Interviewer: What surface of the target does the binder cover?

Designer: A largely helical face of a PE domain-containing protein from Actinoplanes, with leucines, methionine and aromatic rings bordered by charged side chains. The structures and binding changes I describe are all computed, and none is confirmed by measurement.

Interviewer: The target's sequence is: MSGEPLHVETDRLRASRDLQTRMADLASELACGVRGAATAGDAFGKLGGDAEASYRAWVEKEATGLEELTRMLSDVAAGLEFCAEQYDGVDTYNAEEMTGLQGRLP

The starting design, a 65-residue minibinder, is: MSEEEEELAKLILAPAKRSSRAIIEGMEKSGKASPEAIEREKKRYRRAFIRVLKKYGFDDLIKLL

Backbone model:
Amino acid sequence: MSGEPLHVETDRLRASRDLQTRMADLASELACGVRGAATAGDAFGKLGGDAEASYRAWVEKEATGLEELTRMLSDVAAGLEFCAEQYDGVDTYNAEEMTGLQGRLP
Amino acid sequence: MSEEEEELAKLILAPAKRSSRAIIEGMEKSGKASPEAIEREKKRYRRAFIRVLKKYGFDDLIKLL
């Protein structure tokens, strides 16, 4: 038995994976919400093109940042699951490469 | 909720809170939105944030709104 089947570390890894997944989903939904708010700007469209364009560009930057967080958190979650699978034993031969960690401690 | 989870949540919420605040401030500065419309939009954003936080199991984070 590789590692420790009752070992708290596997449980902690998967709990952290679940947290990161929920955070990624939150960030993704907030990105959609930020963009949706910008399109609800009929009231802002009456202000003139320059003010609206500047506002839309700024909102797009905010939404893009949330999508980058979503991707980072999803990558962390995948890495945590990969680590947890190593502790589960022999069925890990299909384990994914950890693209964000490259198999080394930070 | 751990400090780590709370700090991460602040990082995720901040862009969305800034965006909603910018919209409300734009309505206030335009002079075209009534106080009632502005208050209605503030309530809509708060309820939307609460709904999303509850959806993903972050009820404890409502205090950050």
């Amino acid at each position: 038995m590789s590692g420790e089947p009752l070992h708290v570390e596997t449980d902690r890894l998967r709990a952290s994976r679940d947290l990161q997944t929920r955070m990624a989903d939150l960030a993704s939904e907030l990105a959609c919400g930020v963009r949706g708010a910008a399109t609800a700007g009929d009231a802002f469209g009456k202000l003139g093109g320059d003010a609206e364009a500047s506002y839309r560009a700024w909102v797009e930057k905010e939404a893009t940042g949330l999508e980058e967080l979503t991707r980072m958190l999803s990558d962390v979650a995948a890495g945590l699951e990969f680590c947890a699978e190593q502790y589960d034993g022999v069925d890990t031969y299909n384990a994914e490469e950890m693209t964000g960690l490259q198999g080394r401690l930070p | 909720m751990s400090e780590e989870e709370e700090e991460l949540a602040k990082l995720i919420l901040a862009p969305a809170k800034r965006s909603s605040r910018a919209i409300i401030e734009g309505m206030e500065k335009s002079g075209k939105a009534s106080p009632e419309a502005i208050e209605r939009e503030k309530k809509r954003y708060r309820r939307a944030f609460i709904r999303v936080l509850k959806k993903y199991g972050f009820d404890d984070l409502i205090k950050l709104l």

How do they meet?

Designer: The binder's first helix runs from the target's Leu19 and Met23 toward its Tyr55 and Trp58, while the second lies by the target's Leu26, Glu29 and Leu30. Each mutant is built on, and compared with, the best design so far, which I call the template.

Interviewer: Is the Glu41 to Gln mutant predicted to bind worse than the template?

Designer: No, better, and it becomes the template. In the second helix, Glu41 has no steady partner, whereas Gln hydrogen-bonds to the backbone of the target's Ala37. An amide can donate a hydrogen bond where a carboxylate cannot, which may explain the gain, though the whole binder also shifts.

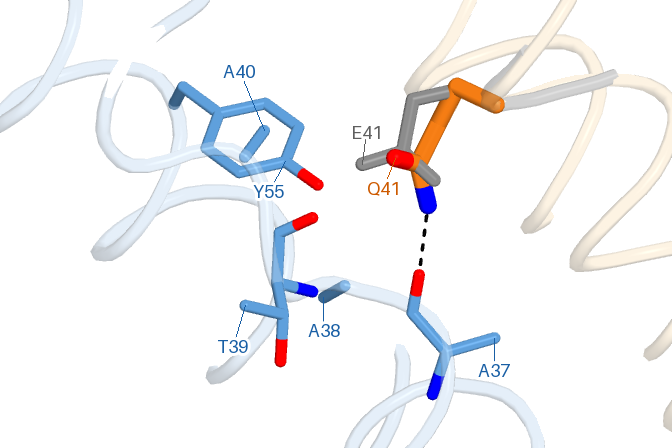
Glu41 to Gln near the target's Ala37, with the old binder laid onto the new pose, the old side chain gray, the new one orange and target residues blue. Dashes in these pictures mark polar contacts in a single prediction; the description keeps to bonds found in a majority of the models.

Interviewer: For Ser19 to Ala, is predicted binding stronger or weaker?

Designer: Much weaker. In the template's first helix, Ser19 hydrogen-bonds to the target's Glu62. Ala touches the target's Glu62 and Val34 but has no hydroxyl, so the lost bond is a likely cause.

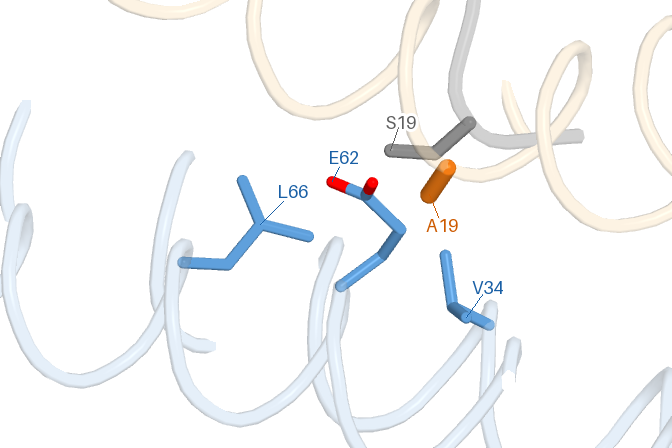
Ser19 to Ala beside the target's Val34, Glu62 and Leu66.

Interviewer: Do Leu13 to Asn, Ala16 to Ser and Ala22 to Met together improve or worsen predicted binding?

Designer: They worsen it greatly. In the template, Leu13 and Ala16 touch the target's Leu30, Ala16 also meets the target's Leu66, and Ala22 grazes the target's Trp58 and Glu62. The mutant cannot be placed reliably. Polar groups may suit those leucines poorly, but no single mutation can be blamed.

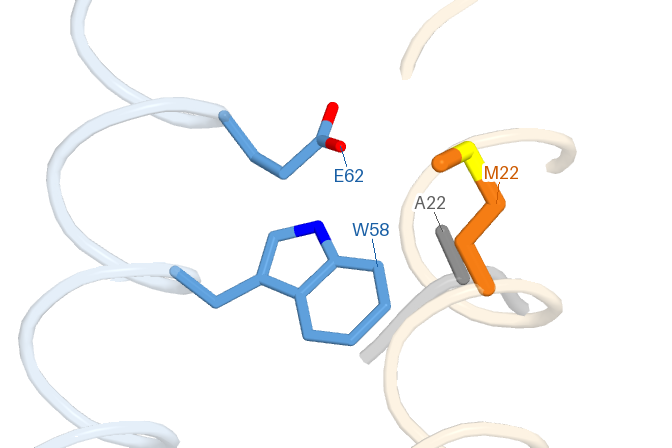
Ala22 to Met near the target's Trp58 and Glu62, with the mutant laid onto the template's pose.

Interviewer: Is the Ser19 to Asn mutant predicted to be the better binder?

Designer: No, far worse. Asn trades serine's bond for one to the backbone of the target's Glu62. Across the interface, the binder's Arg44 and Tyr45 lose their bonds to the target's backbone at Ala37 and Val34. Being polar seems insufficient here; serine's small size probably matters too.

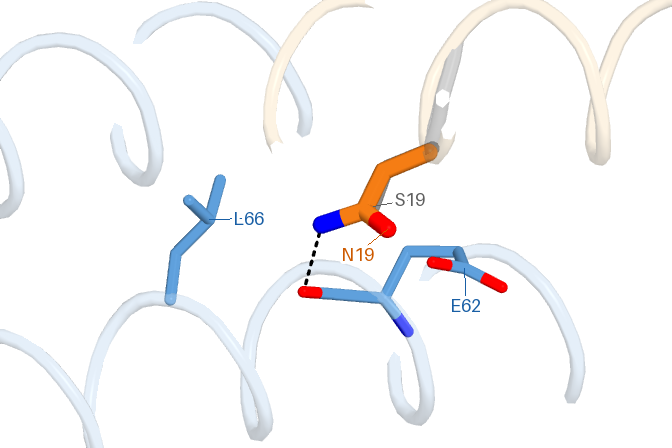
Ser19 to Asn beside the target's Glu62 and Leu66.

Interviewer: Would Phe49 to Val make the binder better?

Designer: Probably not; the prediction is far worse. From the second helix, Phe49 spans the target's Leu30 and Val34. Val reaches only Leu30, and the binder shifts. This hydrophobic patch appears to need the ring's reach.

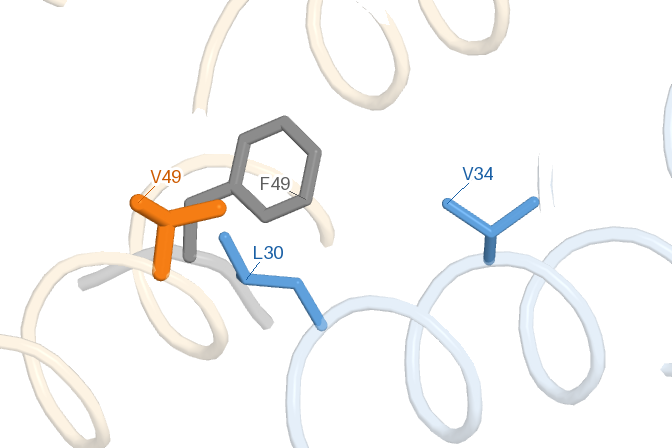
Phe49 to Val beside the target's Leu30 and Val34.

Interviewer: With Glu5 to Gln, Ala9 to Phe and Ala16 to Phe, is predicted binding worse than the template's?

Designer: Yes, far worse, and no dependable binding arrangement emerges. In the template, Glu5 forms a salt bridge with the target's Arg22, Ala9 skims the target's Met23 and Leu26, and Ala16 nestles against the target's Leu30 and Leu66. Lost charge or crowding could be responsible; this mutant cannot separate them.

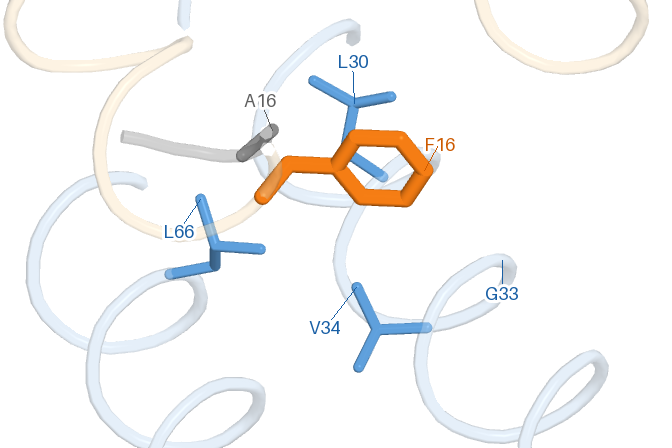
Ala16 to Phe among the target's Leu30, Gly33, Val34 and Leu66.

Interviewer: Is Ala48 to Val expected to bind more strongly or more weakly?

Designer: Neither; about equally, so Ala stays. In the second helix, Ala48 just brushes the target's Gly33 and Ala37, and Val makes fuller contact with both. There seems to be room, but little reward for filling it.

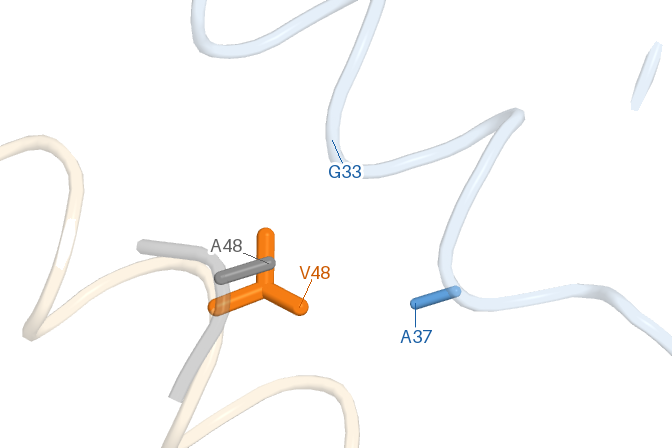
Ala48 to Val opposite the target's Gly33 and Ala37.

Interviewer: Can you tell me whether Gln41 to Lys improves or worsens binding?

Designer: It is predicted to worsen it sharply. The bond to the backbone of the target's Ala37 disappears, Lys finds no lasting partner, and the binder moves. With both Glu and Lys faring worse than Gln, the site appears to prefer a neutral amide.

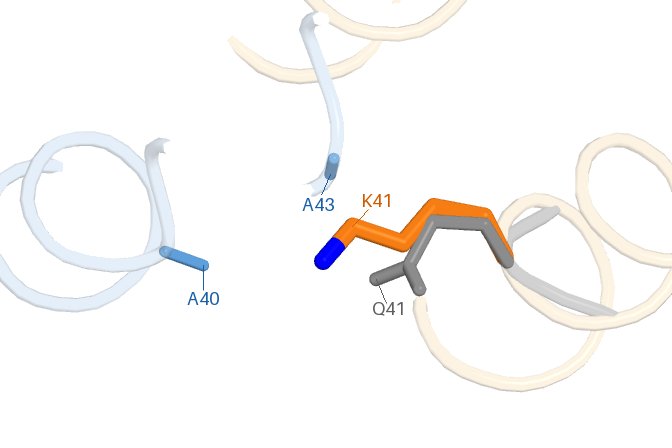
Gln41 to Lys near the target's Ala40 and Ala43, with the old binder laid onto the new pose.

Interviewer: Is the Pro15 to Ala mutant predicted to be the better binder?

Designer: Yes, and it becomes the template. Pro15 rests on the target's Leu66, while Ala only grazes the target's Leu66 and Leu69, so direct contacts don't explain the gain. Proline cannot donate a backbone hydrogen bond, and replacing it may steady the first helix.

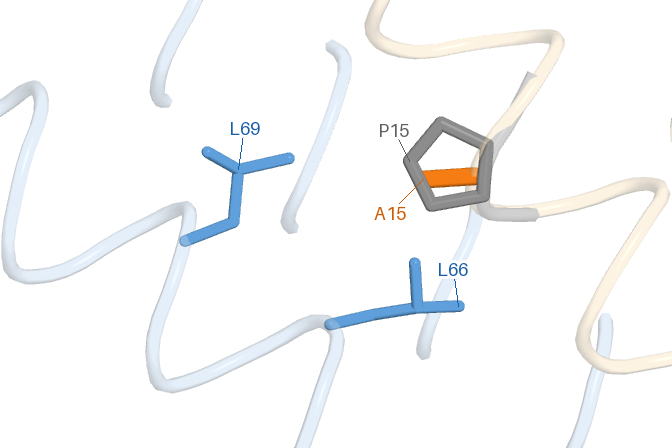
Pro15 to Ala beside the target's Leu66 and Leu69.

Interviewer: Would Ala16 to Glu help?

Designer: Probably not; modelled binding is far worse. Glu touches the target's Leu30 and Leu66 just as Ala does, but puts a charge between hydrophobic side chains, which is likely costly. Ser and Phe here also accompany large losses, though alongside other mutations.

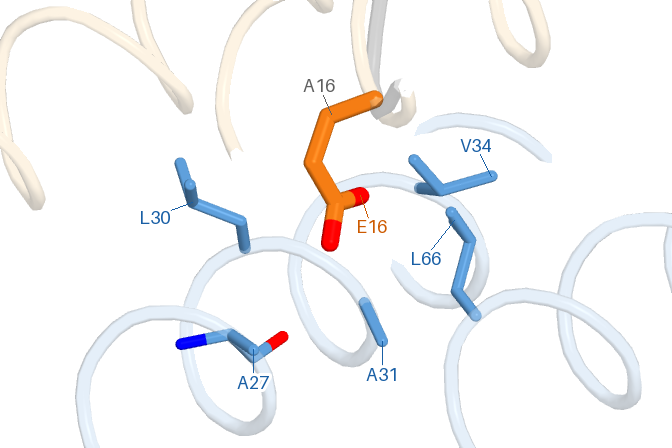
Ala16 to Glu among the target's Leu30, Val34 and Leu66.

Interviewer: Is the mutant with Ala15 to Tyr, Ser19 to Pro and Phe49 to His predicted to bind worse?

Designer: Yes, far worse. Tyr15 leans on the target's Leu66, which Ala only skims. Pro19 lacks serine's bond to the target's Glu62 and may distort the helix. His49 keeps the target's Leu30 but loses its Val34. The last two echo earlier losses, but their shares are unknown.

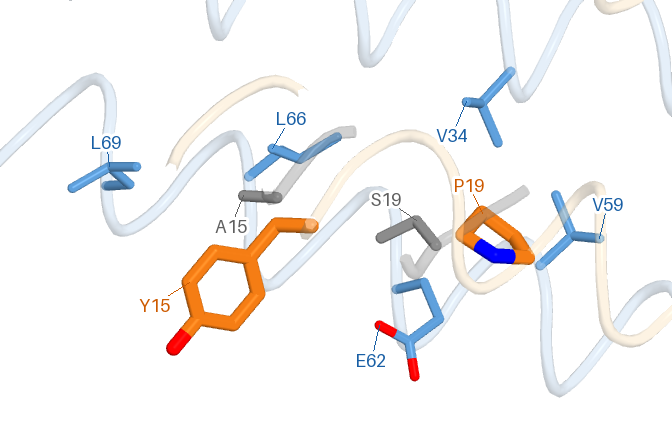
Ser19 to Pro and Ala15 to Tyr near the target's Val34, Glu62, Leu66 and Leu69.

Interviewer: For Ile23 to Ala, is predicted binding stronger or weaker?

Designer: Much weaker. From the first helix, Ile23 fits against the target's Tyr55, Trp58, Val59 and Glu62. Ala hardly reaches Tyr55 and Val59, probably leaving a hollow in a mostly hydrophobic site.

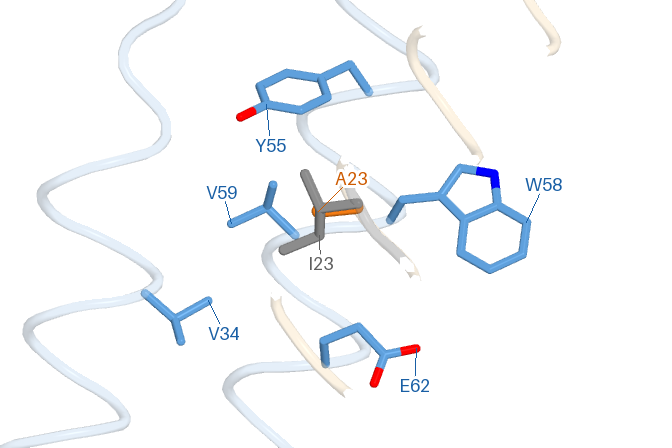
Ile23 to Ala among the target's Tyr55, Trp58, Val59 and Glu62.

Interviewer: Does Ile12 to Glu improve or worsen predicted binding?

Designer: It worsens it. Ile12, in the first helix, sits among the target's Met23, Leu26, Ala27, Leu69 and Leu73. Glu gains a backbone hydrogen bond at Ala27 but loses Leu26 and Leu73. That bond apparently cannot repay lost packing and a charge in such oily surroundings.

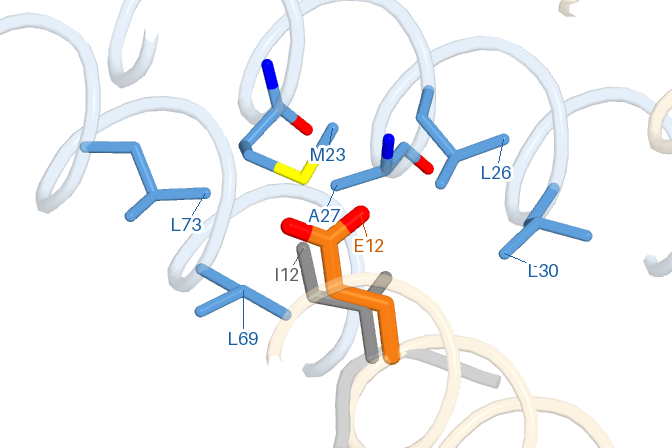
Ile12 to Glu among the target's Met23, Leu26, Ala27, Leu69 and Leu73.

Interviewer: Is the Ile12 to Thr mutant predicted to be the better binder?

Designer: No, worse. Thr is branched like Ile but shorter and more polar, and keeps only the target's Leu26 and Ala27. Since it carries no charge, the two mutants together suggest a need for hydrophobic bulk.

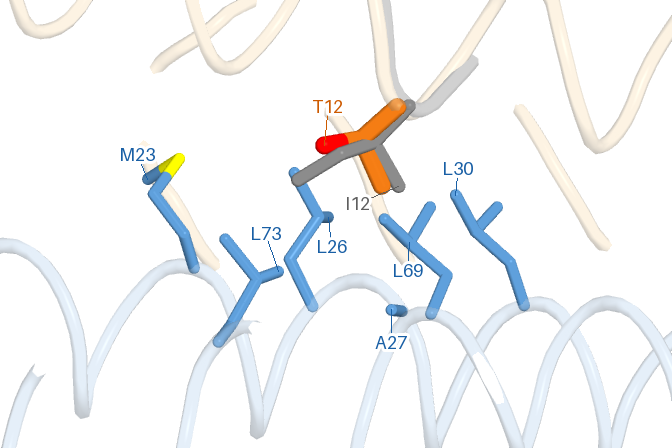
Ile12 to Thr among the target's Met23, Leu26, Ala27, Leu69 and Leu73.

Interviewer: Would Lys55 to Pro make the binder better?

Designer: Probably not; predicted binding is about the same, and Lys stays. Pro, late in the second helix, gives up the salt bridge to the target's Glu29, while the binder's Tyr56 gains a hydrogen bond to that glutamate. The bridge seems dispensable or replaceable.

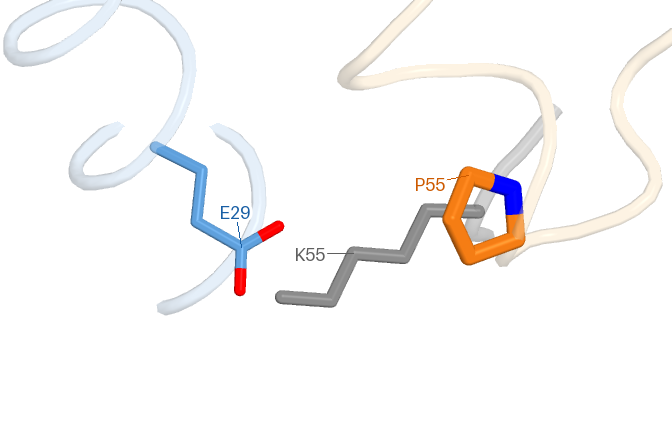
Lys55 to Pro beside the target's Glu29.

Interviewer: Is the Ala37 to Met mutant expected to bind worse than the template?

Designer: Yes, worse. At this second-helix position, both side chains touch Ala43 in a loop of the target. The contacts don't explain the decline, though the longer Met finds no extra partner.

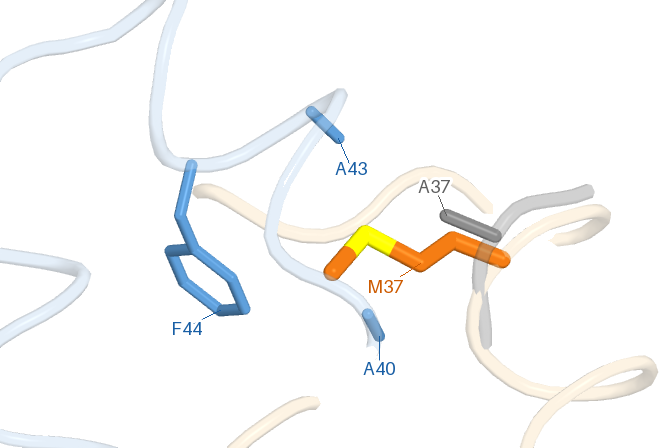
Ala37 to Met near the target's Ala40, Ala43 and Phe44.

Interviewer: With Ala22 to Ser, Gly26 to Phe and Phe58 to Tyr, is predicted binding stronger or weaker?

Designer: Stronger, and all three enter the template. In the first helix, Ala22 merely touches the target's Trp58, whereas Ser hydrogen-bonds to the target's Trp58 and Glu62. Gly26 has no steady contact, whereas Phe covers the target's Ser54, Tyr55 and Trp58. In the loop after the second helix, Tyr58 keeps phenylalanine's contacts with the target's Met23 and Leu26 and adds a hydrogen bond to its Arg22. Each plausibly helps, but none is tested alone.

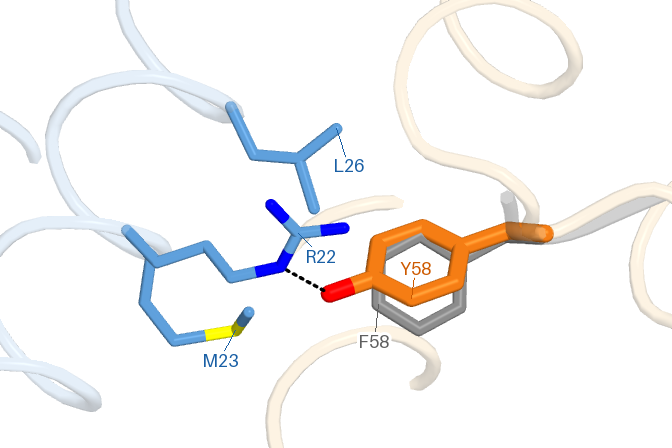
Phe58 to Tyr beside the target's Arg22, Met23 and Leu26.

Interviewer: Does Ile23 to Phe improve or worsen predicted binding?

Designer: It worsens it greatly. The ring keeps the target's Tyr55 and reaches its Ala38 and Trp58, but leaves its Val59 and Glu62. The binder's Arg44 also loses its bond to the backbone of the target's Ala37. With Ala also faring badly, shape seems to matter as much as hydrophobicity.

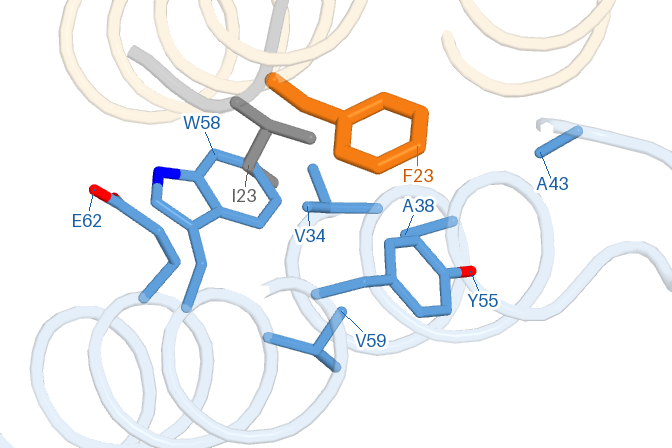
Ile23 to Phe among the target's Ala38, Tyr55, Trp58, Val59 and Glu62.

Interviewer: Which design comes out best overall?

Designer: The one carrying Glu41 to Gln, Pro15 to Ala, Ala22 to Ser, Gly26 to Phe and Phe58 to Tyr. It is predicted to bind far better than the start, with a confidently modelled interface.

Its sequence is: MSEEEEELAKLILAAAKRSSRSIIEFMEKSGKASPEAIERQKKRYRRAFIRVLKKYGYDDLIKLL

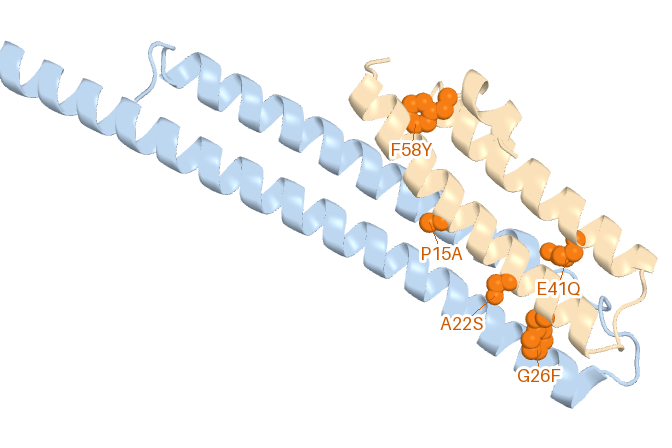
The final complex, with the target pale blue, the binder pale orange and side chains that differ from the start as orange spheres.

Interviewer: What does this target want from a binder?

Designer: The predictions favor well-fitted hydrophobic side chains: Ile12 in the target's methionine and leucine cluster, Ile23 against the target's Tyr55 and Val59, and Phe49 across the target's Leu30 and Val34. They favor alanine at binder positions 15, 16 and 37, a small hydroxyl at 19 for the target's Glu62, and a neutral amide at 41 for the target's backbone. The binder's Ser22, Phe26 and Tyr58 are favored as a set, while its positions 48 and 55 look more tolerant.

They argue against charge at binder positions 12, 16 and 41, proline at 15, shrinking the hydrophobic anchors, and putting a ring at 23.